The target was an acyl carrier protein from Cyanobacteriota, one of a family of small proteins that carry acyl chains between biosynthetic enzymes. Its site was a mostly helical surface with adjoining loops, where nonpolar side chains lay beside several lysines and a few acidic residues.

Target sequence: MTQDPPNNTTNKSHHTAEEIQLWLLSNIATQMGIEPDEIDIREPLDTYGLDSVQAIILIKKAEKLLGFKLSPMLLWHYPTIASLAERLAEELATSESETFQI

Starting minibinder, 93 residues: SDALEDAFIGAFGDIATDVAAEVREEQDEDLFLDRFEVRAKKAIRAHGVKDEKAFDAYVDLGIDYGKDFFEVFFPYPDKEAELERLKKKKAAR

Predicted complex (target, then binder):
């Protein structure tokens, strides 16, 4: 039995928590019409005027980026870029270790 | 196209906001999605979509968004409120 990286545990290196954080920052800055350096990644996003509709649009874009379904309630529980990026990276790792793909 | 899809997404958000206000008391997903779908179909036709396969695909996209809009607008009701709603439905039989 070889110890090559098994298919069911393969991680996508370009979707690390840091990469997801940068993607979120860029997309939210664009969506809100502000500069990325005006956003504190530890500040709740509703502080910048992100409403429920914009949150759902962001989550749907993240689904497209990551290739799996996401709970639309993620921003309810992870309301900052930092916390959301960490959670998305965890879900990505879990998704890639499971054998089903929908 | 991407520009056309972005227009529908904007319309879907406006529709979801309106329908959420209409069904705020009921908080029923089937009622929400029913009303959302009717308006989403009208919006898609209003943007000139005549191809039936494209129309069906955009309706499916809209319903997918609508389910997420509902879940975000109506966080899972607390257990007691849900139980009272069920009791009212049962008593009305």
């Amino acid at each position: 039995m070889t110890q090559d990286p098994p298919n069911n545990t393969t991680n996508k290196s370009h979707h690390t928590a840091e990469e997801i954080q940068l993607w979120l920052l860029s997309n939210i800055a664009t969506q809100m019409g502000i500069e990325p350096d005006e956003i504190d990644i530890r500040e709740p996003l509703d502080t910048y005027g992100l409403d429920s509709v914009q949150a759902i649009i962001l989550i749907k874009k993240a689904e497209k980026l990551l290739g799996f379904k996401l709970s639309p309630m993620l921003l309810w529980h992870y309301p900052t870029i930092a916390s959301l990026a960490e959670r998305l990276a965890e879900e990505l790792a879990t998704s890639e270790s499971e054998t089903f793909q929908i | 196209s991407d520009a056309l899809e972005d227009a529908f997404i904007g319309a879907f958000g406006d529709i979801a906001t309106d329908v959420a206000a209409e069904v705020r008391e009921e908080q029923d997903e089937d009622l929400f999605l029913d009303r959302f779908e009717v308006r989403a179909k009208k919006a898609i036709r209003a943007h000139g979509v005549k191809d039936e396969k494209a129309f069906d695909a955009y309706v499916d996209l809209g319903i997918d968004y609508g389910k997420d809009f509902f879940e975000v607008f109506f966080p899972y009701p607390d257990k007691e409120a849900e139980l009272e709603r069920l009791k009212k439905k049962k008593a009305a039989r």

The binder initially engaged the site mainly through helix 3, setting acidic residues against target K60 and K69 and nonpolar residues against target S52, V53, I56 and P72. All structures and binding changes described here were computed, not measured. Each step made one substitution in the current lead, the highest-ranked design up to that point, and was judged against it.

In step 1, F69M in helix 3 was expected to reduce affinity. The phenylalanine had rested against target V53 and I56, and the variant could not be placed reliably on the target. A flexible methionine may have covered this nonpolar patch less well than a rigid ring.

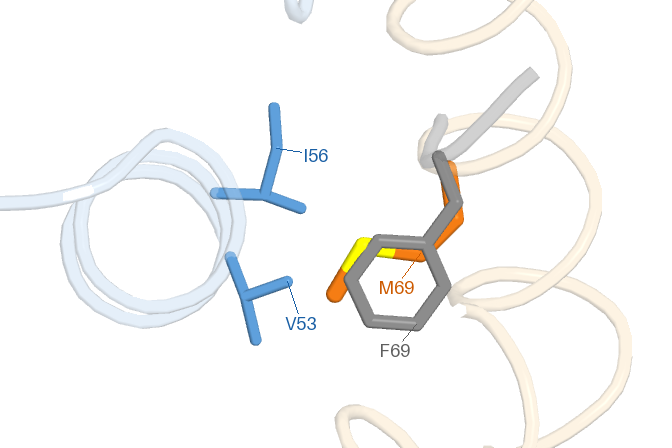
F69M beside target V53 and I56, with the old side chain in gray, the new one in orange and target residues in blue. Dashes in these pictures mark polar contacts in a single prediction; the description keeps to bonds found in a majority of the models.

Step 2, D68E in the same helix, came out far behind in the prediction. The aspartate had formed a salt bridge with target K60 and touched P72, while lying near the like charge of E63. No dependable pose emerged for the variant. Since glutamate kept the charge, its extra length was the likely difficulty.

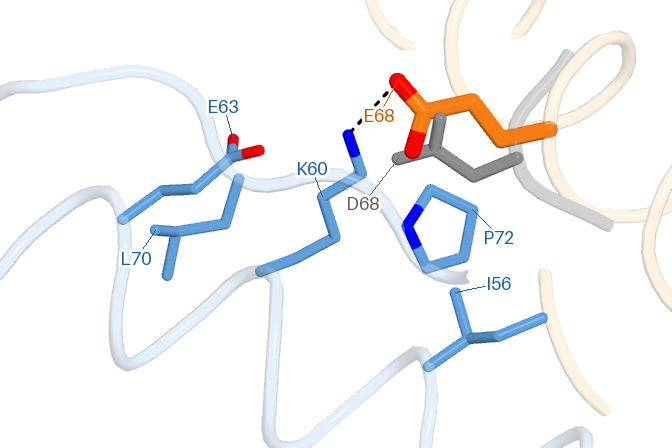
D68E with target I56, K60, E63, L70 and P72.

With V72I, step 3 gave a design predicted to bind more weakly. The valine, also in helix 3, had nestled among target S52, I56 and P72. The new binding geometry was uncertain, but there may have been little room for isoleucine's additional carbon.

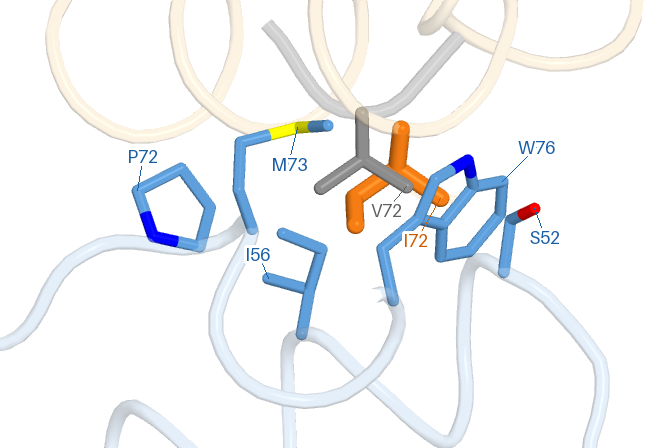
V72I among target S52, I56, P72, M73 and W76.

In step 4, D68R was far inferior by the score. The variant had no trustworthy placement, although the chemistry suggested a cause: a long, positive side chain had replaced the acidic partner of target K60, potentially turning attraction into repulsion.

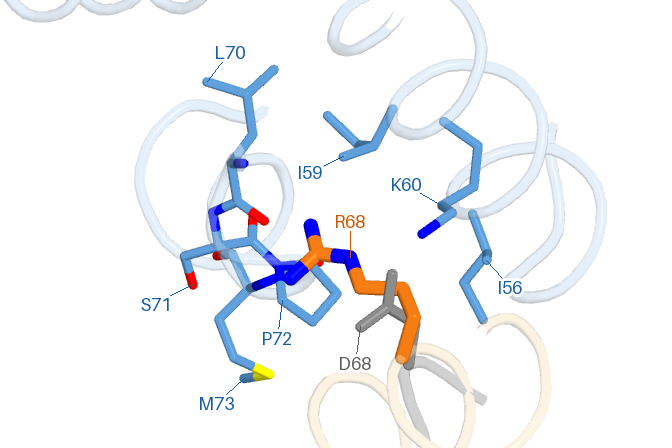
D68R superimposed on the earlier design's pose, near target I56, K60, P72 and M73.

D68V, in step 5, made the design much less likely to bind, by the model, and left its pose unresolved. Valine was compact but could not form the salt bridge to target K60. Together, the three replacements implied that this position needed both negative charge and short reach. The starting design remained the current lead.

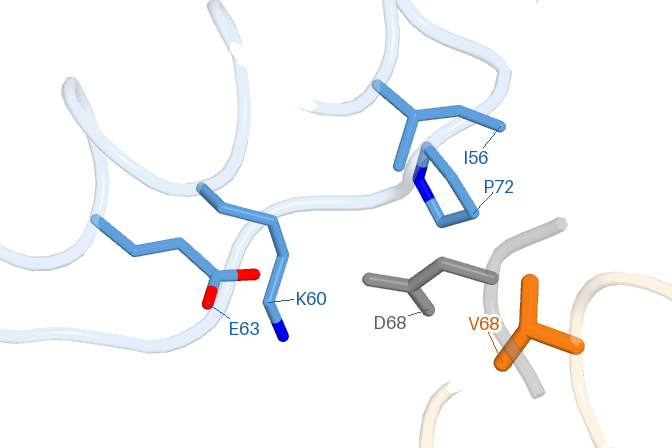
D68V overlaid on the earlier design's pose, with target I56, K60, E63 and P72.

Step 6, I9L in helix 1, was expected to enhance affinity greatly. Isoleucine had contacted only target I57, whereas leucine also reached K60. Elsewhere, binder D6 gained a salt bridge to target K61, and binder Y65 left K60 to meet target I56 and hydrogen-bond to the backbone of V53. Binder F69 lost its contact with I56. Moving the side-chain branch farther from the backbone may have let helices 1 and 3 settle better on the site. This variant became the current lead.

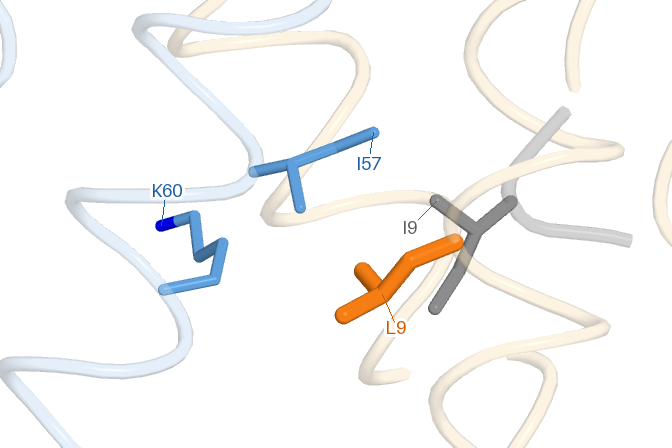
I9L next to target I57 and K60.

In step 7, Y76M, in the loop after helix 3, was predicted to bind far more weakly. In the current lead, the tyrosine lay against target W76; the methionine variant yielded no reliable complex. An aromatic pairing may have helped to steady the loop in this sequence.

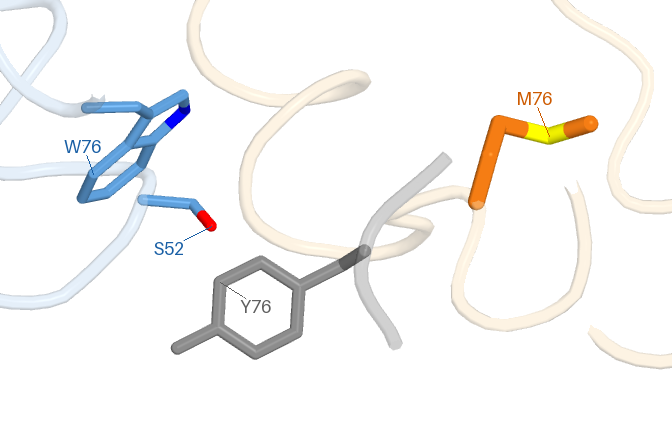
Y76M placed on the earlier design's pose, beside target S52 and W76.

Step 8 introduced D64S in helix 3 and fell far behind in the prediction. The aspartate had formed salt bridges with target K60 and K69, despite the nearby E63. The variant's contacts could not be established, but a neutral serine probably could not replace that attraction to the lysines.

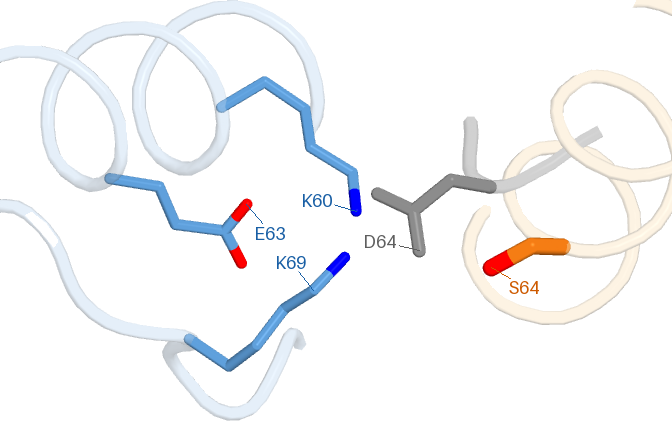
D64S facing target K60, E63 and K69.

A92K, near the end of helix 4, was markedly inferior by the score in step 9. The alanine had made no lasting contact with the target, and the lysine variant's placement was uncertain. The contacts did not explain this result.

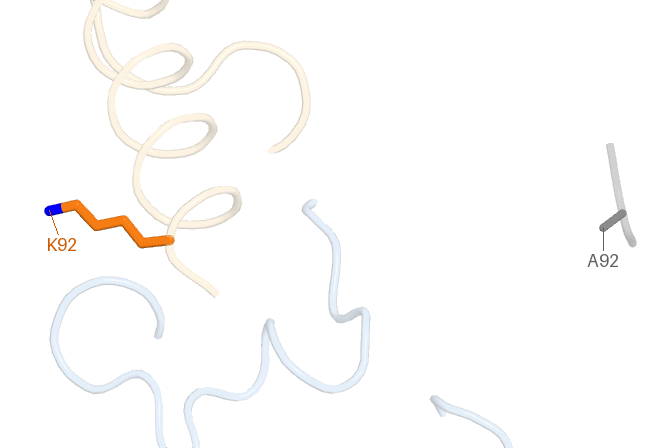
A92K on the earlier design's pose, with no target residue near enough to be drawn.

In step 10, the model rated Y76H much less likely to bind. No convincing pose showed whether the contact with target W76 survived. Histidine retained a ring, but a smaller and more polar one, so aromatic character alone apparently could not stand in for tyrosine.

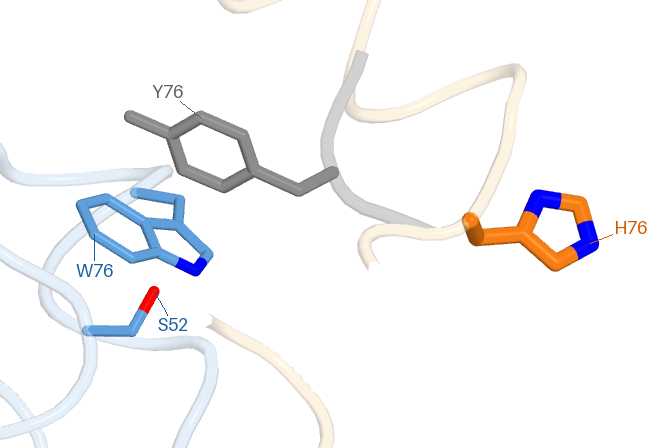
Y76H superimposed on the earlier design's pose, with target S52 and W76.

Step 11, D64L, was expected to reduce affinity sharply. Leucine resembled aspartate in branching but offered no charge to target K60 and K69, and the resulting complex was poorly defined. As with serine, loss of the salt bridges was the plausible cause. The current lead still carried I9L alone.

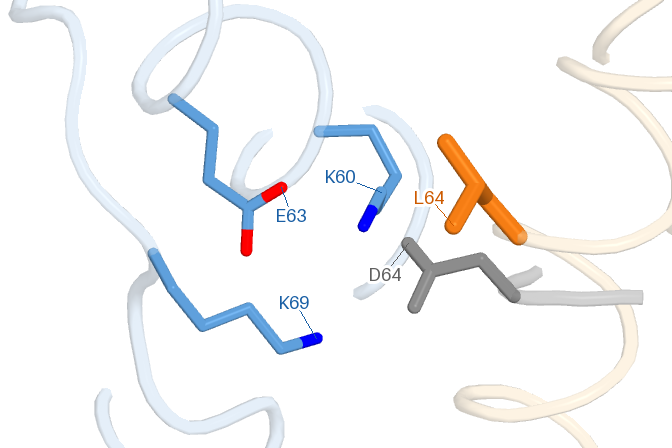
D64L near target K60, E63 and K69.

In step 12, P75A at the end of helix 3 came out ahead in the prediction. Proline had had no consistent target contact, and alanine only grazed target M73. The other gains lay elsewhere, as binder D64, Y76 and R85 settled against target K60, S52 and D51, respectively. Proline restricts the backbone and lacks an amide hydrogen, so its removal may have eased the helix end and adjoining loop into a better fit. P75A joined I9L in the current lead.

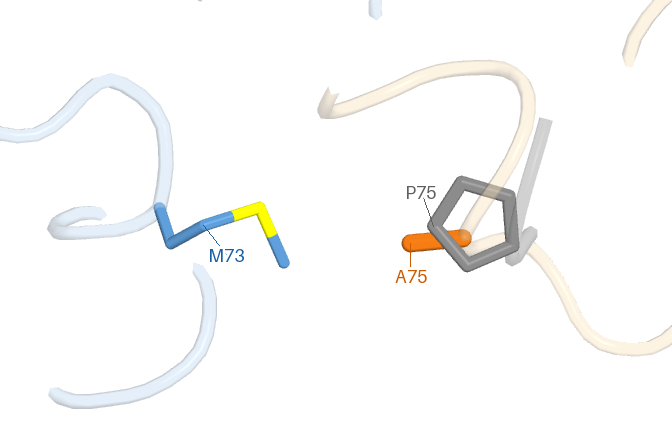
P75A beside target M73.

The Y65R variant of step 13 was predicted to bind more weakly. From helix 3, tyrosine had contacted target I56 and I57 and hydrogen-bonded to the V53 backbone. Arginine instead lay against target K60, bringing positive charges together. Binder F69, V72 and A75 gained some packing, but the salt bridge from binder D6 to target K61 disappeared, as did the packing of binder L9 and D64 against K60. Those losses and the repulsion presumably outweighed the gains.

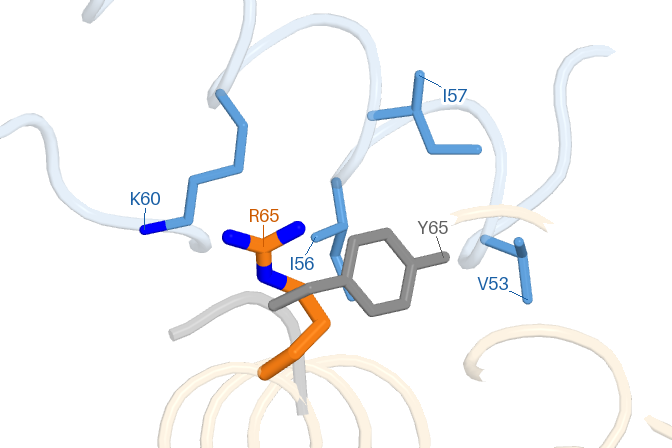
Y65R with target V53, I56, I57 and K60.

In step 14, D64Y proved far inferior by the score. Tyrosine lay against target K60, E63 and K69 and hydrogen-bonded to the latter two, but the salt bridges were gone. Binder L9 also lost target K60, and binder Y65 lost its links to target V53 and I57. Serine, leucine and tyrosine differed widely in size and polarity, which pointed to the missing charge as their shared weakness.

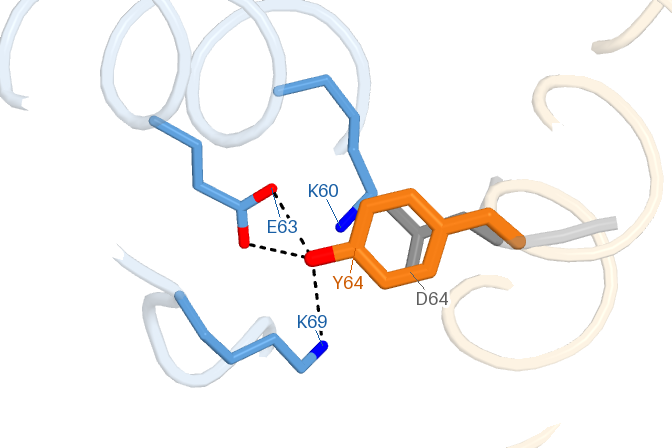
D64Y alongside target K60, E63 and K69.

L9R left the design far behind in the prediction at step 15. Arginine kept the contact with target I57 but not K60, and binder D64 no longer packed against that lysine. A positive side chain was probably ill suited to a nonpolar contact bordered by lysines. The current lead was unchanged.

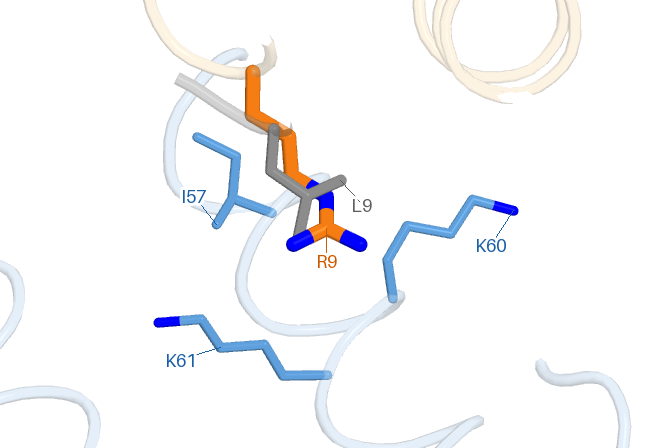
L9R near target I57, K60 and K61.

Step 16 applied Y76M to the lead containing P75A, and the variant was predicted to bind more tightly. Tyrosine had touched target S52 and W76; methionine retained W76, while binder E82 gained packing against S52. Binder E71 lost contact with target P72, and binder V72 with target M73. The substitution was kept. Only P75A distinguished this variant from that of step 7, so the predicted effect of methionine depended on its neighbor, perhaps because a freer backbone let it fit against W76.

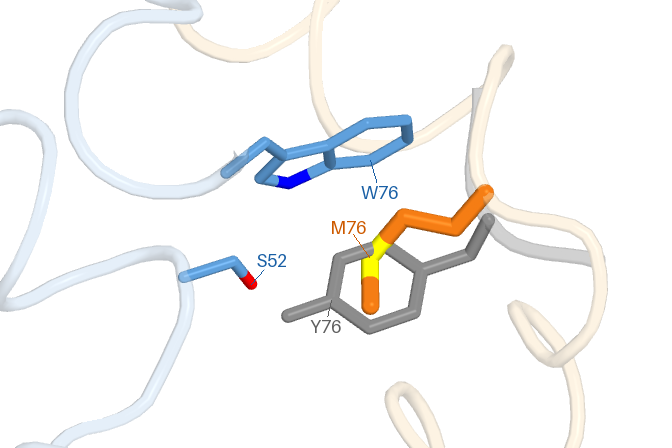
Y76M with target S52 and W76.

The best design overall combined I9L, P75A and Y76M. It came out far ahead of the start in the prediction, and its interface was modelled with confidence.

Final sequence: SDALEDAFLGAFGDIATDVAAEVREEQDEDLFLDRFEVRAKKAIRAHGVKDEKAFDAYVDLGIDYGKDFFEVFFAMPDKEAELERLKKKKAAR

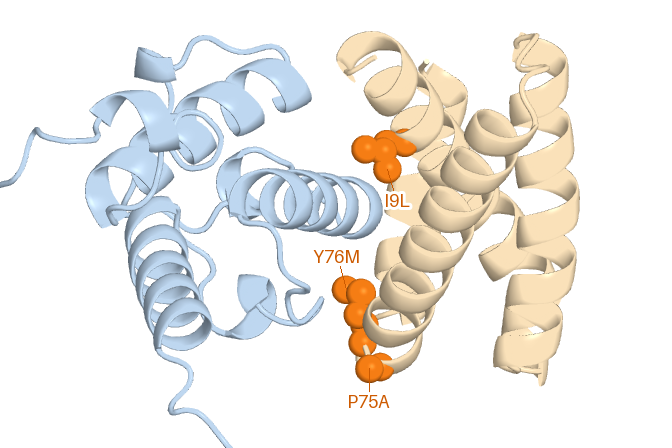
The whole final complex, with the target in pale blue, the binder in pale orange and side chains that differ from the start as orange spheres.

Overall, the predictions favored a binder that met this target's lysines with acids and its nonpolar surface with closely fitted side chains. Aspartates at binder positions 64 and 68 paired with target K60 and K69, and every replacement tried was strongly disfavored, even glutamate at 68. Leucine was preferred at position 9, against target I57 and K60, and tyrosine at 65, where it combined packing with a backbone hydrogen bond. Phenylalanine was favored at 69, by target S52 and V53, and valine at 72, among target I56, P72 and W76. Methionine at 76 suited target W76 when position 75 held alanine rather than proline.

Around this core, binder D2, E5 and D6 formed salt bridges with target K64 or K61, while binder E82, R85, L86 and K89 covered the region around target D51, although no substitution tested these positions. The predictions argued against arginine at 9, 65 or 68, neutral residues at 64 or 68, extra bulk at 72, histidine at 76 beside the proline and, for reasons unclear, lysine at 92.